Q: What is the target, and what binder do we start from?

A: The target is an Hfq-related RNA-binding protein from an unclassified Chamaesiphon, possibly just one domain of it. The binder is an antibody Fv, numbered sequentially along each chain. Every structure and effect described here comes from computer prediction, and none has been checked by experiment.

Target: MSELDVNLPSTRQTQGSIKDKIEVSIKLLTGDVFVGRIVWQDPQCLFFTDTNDRKTLISRRAIAYIQYQ

Starting design: VH: QVQLQQSGPGLVKPSQTLSLTCGISGDSITKEFTYWNWLRQSPSRGLEWLGRTAFSEDPFNDYAVSMKSRITINPDTSRNQFSLQLNSVTPEDTAVYYCARYAYSRVSGELHFDAVWGRGTLVTVSS VL: QSVLTQPPSASGTPGQRVTISCSGSSSDTDIEFVNWYQQVPGKPPKLLIYYDNKRASGVSDRFSGSKSGTSASLAISGLQSEDEADYYCEAMGSGENTTVFGGGTKLTVL

Q: Where does the antibody sit?

A: It covers a strand surface bearing the target's V39, W40, F47 and L57, along with the turn from D42 to Q44. The target's K21, R37, K55 and R61 add positive charge around this patch.

Q: Would VH Y104→F make a stronger or a weaker candidate?

A: Weaker, by prediction. This CDR-H3 tyrosine rests against the target's W40, F47 and L57, and with phenylalanine the complex cannot be placed reliably. Only a hydroxyl is removed, so it may matter, though the contacts do not show why.

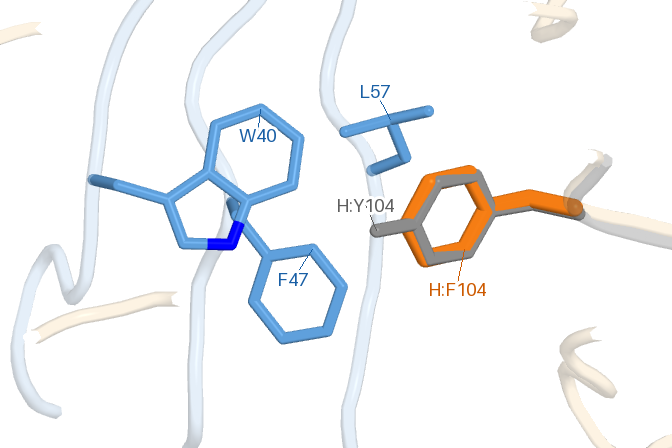
VH Y104→F beside target W40, F47 and L57, with the old side chain gray, the new one orange and target residues blue. Only one of the repeated predictions is pictured each time, with dashes for its possible hydrogen bonds; the text counts only contacts that most of the models share.

Q: Do VH F33→Y, Y35→I, D58→S and R106→T strengthen the hold on the target?

A: No, predicted binding gets much weaker, and the arrangement becomes uncertain. Beforehand, VH F33 lies against target C45 and L57, Y35 hydrogen-bonds to target D42, D58 makes a backbone hydrogen bond with target Q44, and R106 is peripheral. Isoleucine cannot supply the bond to D42, but that is only one possible cause.

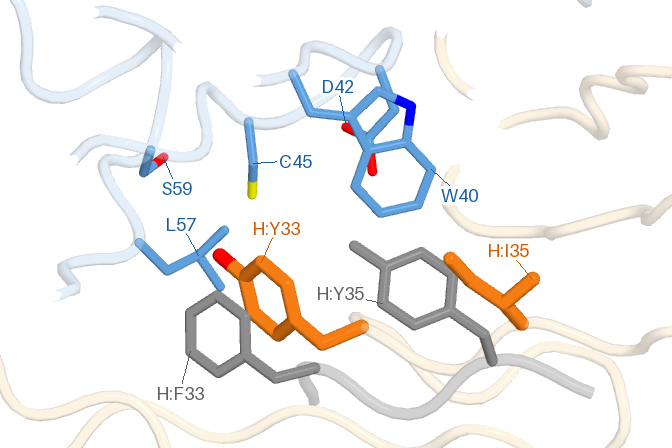
VH F33→Y and Y35→I near target D42, C45 and L57.

Q: Is the mutant with VH F60→L and VL F33→Y a stronger binder than the best design so far?

A: No, it is predicted to be far weaker, with no dependable binding geometry. VH F60 in CDR-H2 covers target S2, D42, P43 and Q44, while VL F33 in CDR-L1 meets target V39, F47 and K55. Losing the first ring or adding a hydroxyl to the second could each disturb the fit.

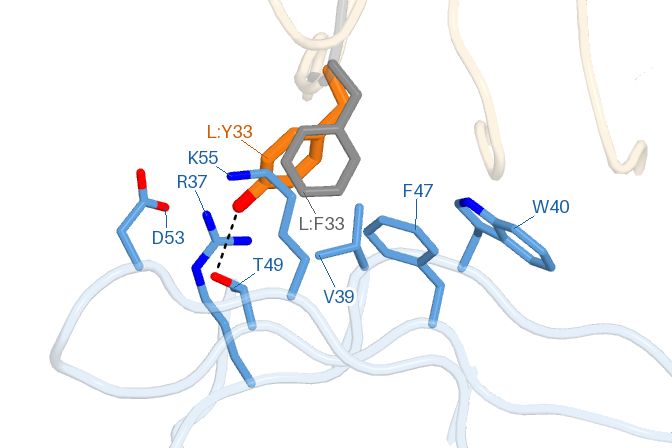
VL F33→Y near target V39, F47 and K55.

Q: Is VH D58→N with VL F33→V an improvement or a regression?

A: Neither; predicted binding is on par. Asparagine keeps the backbone bond with target Q44, which needs no charge. Valine still touches target V39 but gives up F47 and K55, while VL N97 leaves target Q41 and VL D52 nears the like-charged target D53. An aromatic ring seems dispensable at VL 33.

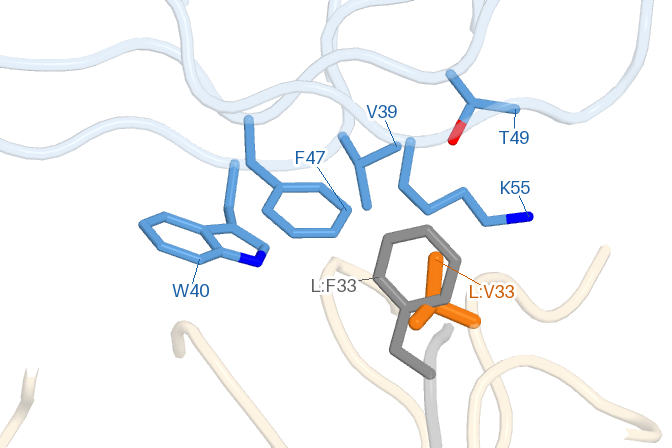
VL F33→V near target V39, F47 and K55.

Q: So with VH Y35→L, P59→E, F60→Y and L111→R, does binding go down?

A: Yes, it is predicted to drop sharply, leaving no trustworthy structure. VH L111 in CDR-H3 normally nestles against target F47, K55, T56 and L57, where arginine would bring charge to a greasy patch beside a lysine. The mutant also removes the Y35 hydroxyl and alters P59 and F60 by the target's N-terminus, so blame cannot be assigned.

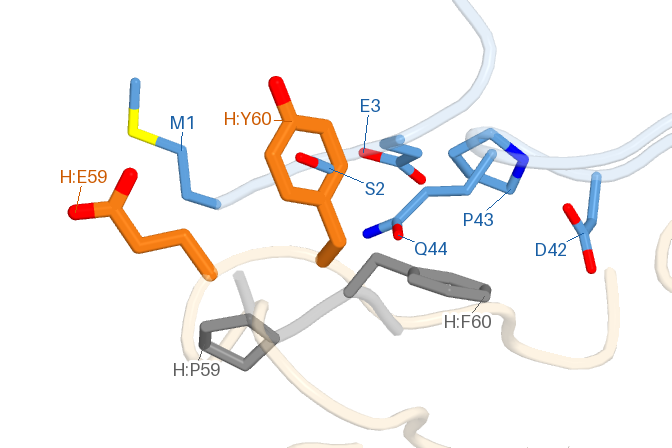
VH F60→Y and P59→E, overlaid on the earlier pose, near target M1, S2 and P43.

Q: VH S56→G would impair recognition of the target. True?

A: Not true; predicted recognition stays steady. This CDR-H2 serine hydrogen-bonds with target Q44, which glycine only grazes, and VL N97 leaves target Q41. However, VH F55 gains a backbone bond with Q44 and VH D58 a salt bridge with target R61, which may compensate.

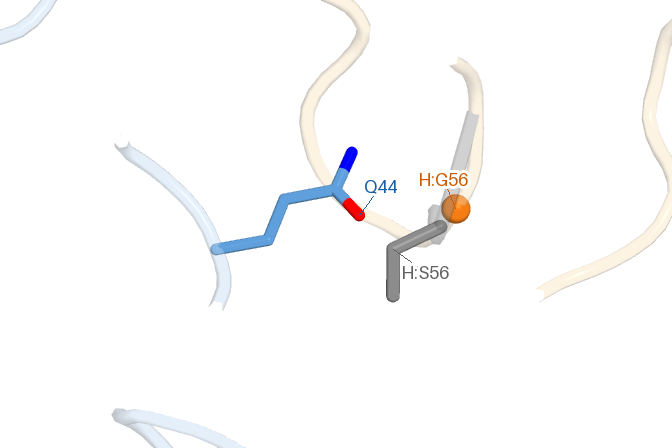
VH S56→G beside target Q44.

Q: Would VH Y35→P with VL F33→G, Y51→L and G95→M be a stronger or a weaker candidate?

A: Far weaker, it seems, and the prediction settles on no clear placement. VL F33 and Y51 both cover target F47 and K55, so shrinking them together probably exposes that patch. Proline removes the VH Y35 bond to target D42 and may strain the backbone. VL G95 originally just brushes target I18.

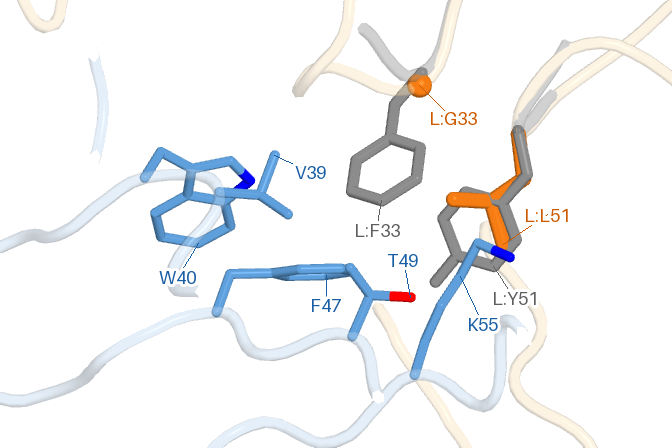
VL F33→G and Y51→L, overlaid on the earlier pose, near target V39, F47 and K55.

Q: Does VH F55→M strengthen the hold?

A: No, predicted binding stays roughly where it is. The phenylalanine skims target Q44, and methionine skims target M1 instead. VH Y35 gains some packing against target D42 while VH S56 loses some against Q44, as might be expected from a change at the rim.

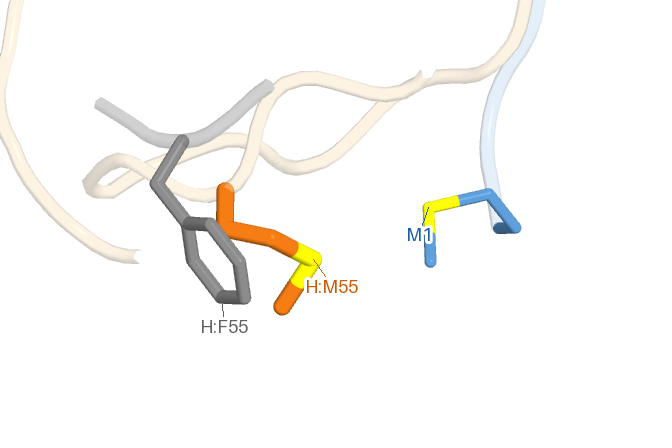
VH F55→M beside target M1.

Q: Is the mutant with VH F33→Y, E57→Q and F60→P plus VL Y51→F a stronger binder?

A: No, it is computed to be much weaker, and its contacts cannot be trusted. Glutamine cannot keep the salt bridge from VH E57 to target R61, and proline lacks the broad ring that F60 lays over the target's turn. The other replacements move hydroxyls onto or off rings facing target L57 and F47. Any of these could contribute.

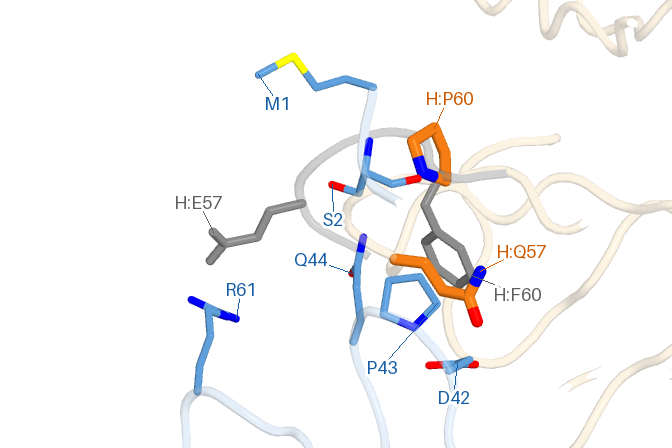
VH F60→P and E57→Q, overlaid on the earlier pose, near target P43, Q44 and R61.

Q: Is VL M92→Q an improvement or a regression?

A: A predicted improvement, and it is carried forward. Both side chains at this CDR-L3 position lie against target W40, and VL N97 again leaves target Q41. A polar amide of similar length may suit the surroundings of the tryptophan better, but no new bond explains the gain.

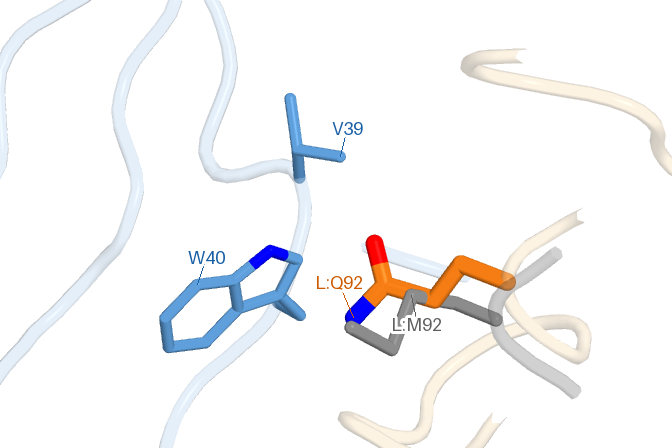
VL M92→Q beside target V39 and W40.

Q: With VL Y51→M and N97→H added, does binding go down?

A: No, it holds steady in the prediction, so neither is kept. Methionine in CDR-L2 covers target F47 and K55 as tyrosine does, and histidine touches target W40 as asparagine does. Preserving the packing may be enough here.

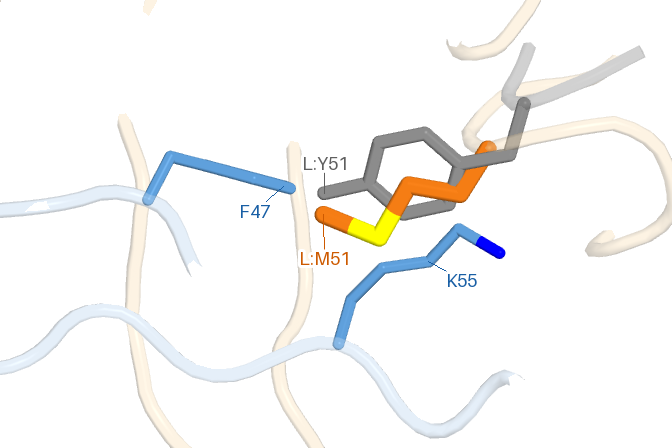
VL Y51→M beside target F47 and K55.

Q: VH R106→Q with VL F33→L would impair recognition. True?

A: Not true; predicted recognition improves, and both join the best design so far. Leucine retains target V39 and F47, losing K55 here, so it reaches more of the hydrophobic patch than valine does. VH R106 only grazes target T56, and glutamine makes no lasting contact. Removing positive charge near target K55 might help, but the two effects cannot be separated.

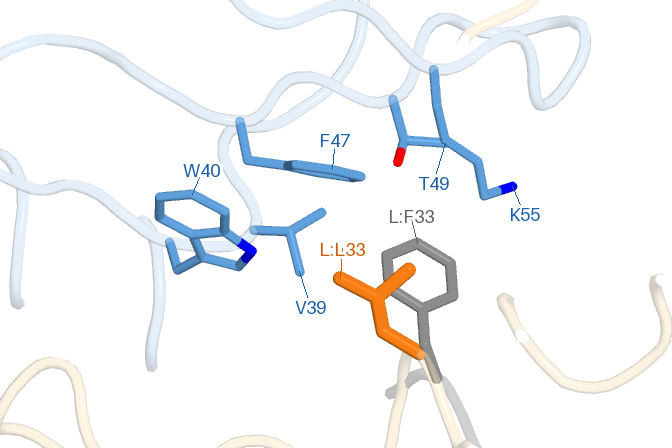
VL F33→L near target V39, F47 and K55.

Q: Would VH F33→L, S56→D and F60→I with VL D28→N be a stronger or a weaker candidate?

A: Far weaker, by prediction. Leucine at VH 33 keeps target L57 but loses Q44 and C45, and isoleucine at VH 60 loses target D42. VL 28 stays clear of the target. New salt bridges join VH D56 to target R61 and VH R52 to target D42, yet they apparently cannot make up for the smaller packing surface.

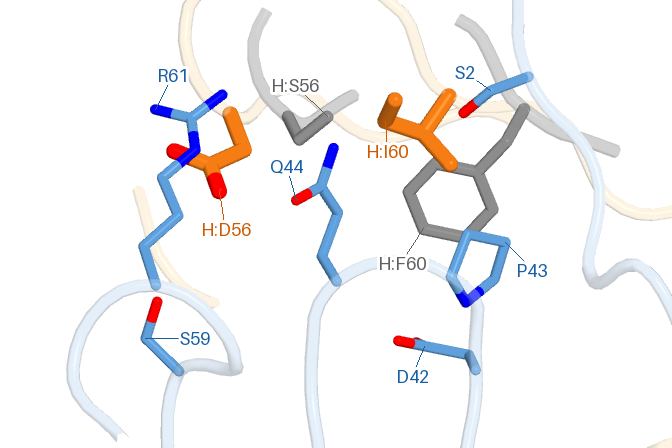
VH F60→I and S56→D near target D42, Q44 and R61.

Q: Do VH E32→D, F55→D and Y104→L with VL D30→G strengthen the hold?

A: No, predicted binding weakens greatly, and no reliable complex emerges. VH E32 and F55 only brush target Q44, but leucine removes the Y104 ring from target W40, F47 and L57, and glycine removes the side chain that meets target K21. The earlier phenylalanine result makes Y104 a likely contributor.

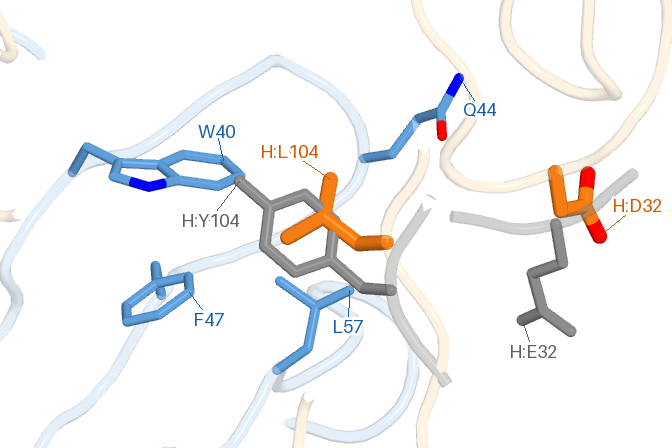
VH Y104→L and E32→D near target W40, Q44, F47 and L57.

Q: Is the mutant with VH A54→S and S56→G plus VL S94→N and E96→D a stronger binder than the best design so far?

A: Yes, it is predicted to be stronger, and all four are kept. The replaced residues do little directly: VH S54 and G56 skim target Q44, VL D96 skims target W40 and Q41, and VL N94 makes no steady contact. VH F33 loses Q44, but VL G95 gains a backbone-to-backbone hydrogen bond with target Q41, and VL N97 bonds to target D42. CDR-L3 may be seated better, though no single replacement can take the credit.

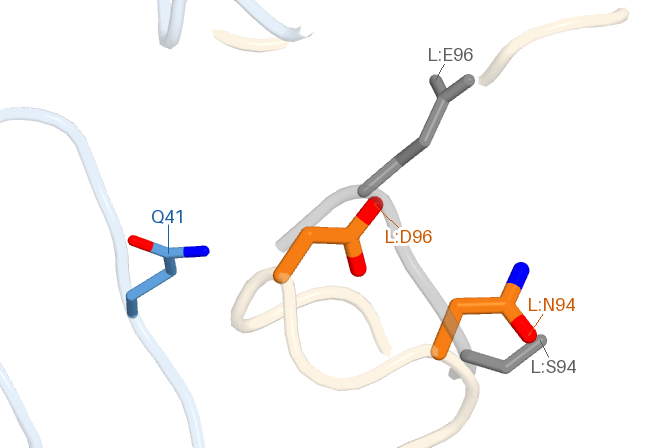
VL E96→D and S94→N near target Q41, with the old binder overlaid on the new pose.

Q: Is VH D58→R with F60→Q an improvement or a regression?

A: A predicted regression. Arginine loses the backbone bond with target Q44 and brings positive charge toward target R61. Glutamine keeps P43 and hydrogen-bonds to Q44, but uncovers target S2 and D42. VH G56 gains a backbone bond with Q44, while VL L33 slips off target K55, which it had regained. The new bonds seem not to repay these losses.

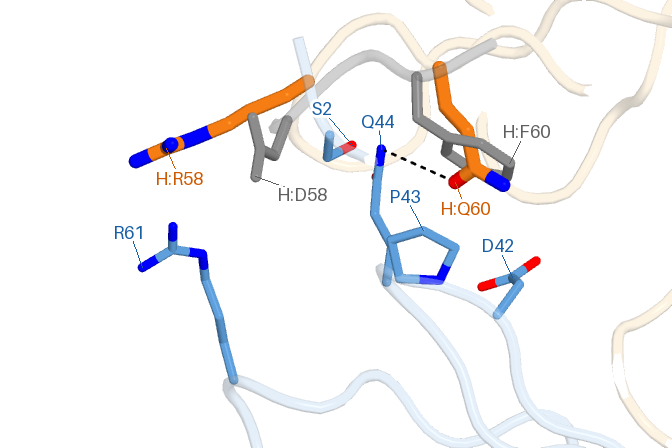
VH F60→Q and D58→R near target D42, P43, Q44 and R61.

Q: Which design comes out best overall?

A: The one with VH A54→S, S56→G and R106→Q plus VL F33→L, M92→Q, S94→N and E96→D. It is predicted to bind far better than the start, with moderate confidence in its interface.

Final design: VH: QVQLQQSGPGLVKPSQTLSLTCGISGDSITKEFTYWNWLRQSPSRGLEWLGRTSFGEDPFNDYAVSMKSRITINPDTSRNQFSLQLNSVTPEDTAVYYCARYAYSQVSGELHFDAVWGRGTLVTVSS VL: QSVLTQPPSASGTPGQRVTISCSGSSSDTDIELVNWYQQVPGKPPKLLIYYDNKRASGVSDRFSGSKSGTSASLAISGLQSEDEADYYCEAQGNGDNTTVFGGGTKLTVL

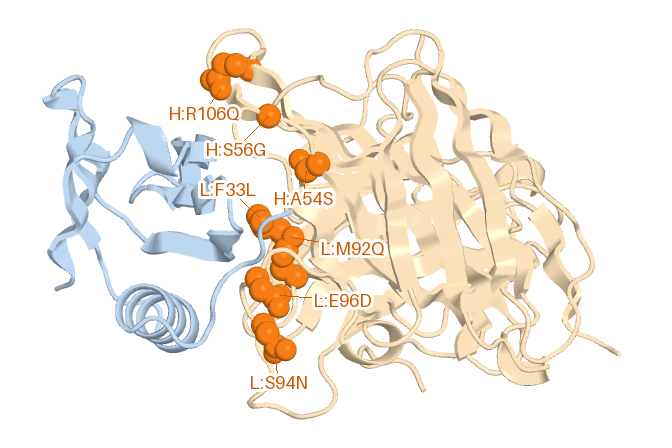
The final complex, with the target pale blue, the binder pale orange and side chains that differ from the start as orange spheres.

Q: What does this target want from a binder?

A: The predictions favor covering target W40, F47 and L57 with tyrosine at VH 104, flanked by leucine at VH 111 and phenylalanine at VH 33. At the target's turn they favor phenylalanine at VH 60 and a hydrogen-bonding tyrosine at VH 35. Of these five, only Y104 is tested alone.

In VL, they favor glutamine at 92, a medium hydrophobic side chain at 33, tyrosine or methionine at 51, and a CDR-L3 that hydrogen-bonds to target Q41 and D42. The best design also keeps acidic VL D30, VL E32 and VH E57 facing target K21, R37 and R61. VH 55 and 56 appear tolerant. The predictions argue against shrinking the VH aromatic contacts, trading their packing for polar bonds, or adding arginine near the target's positive charges.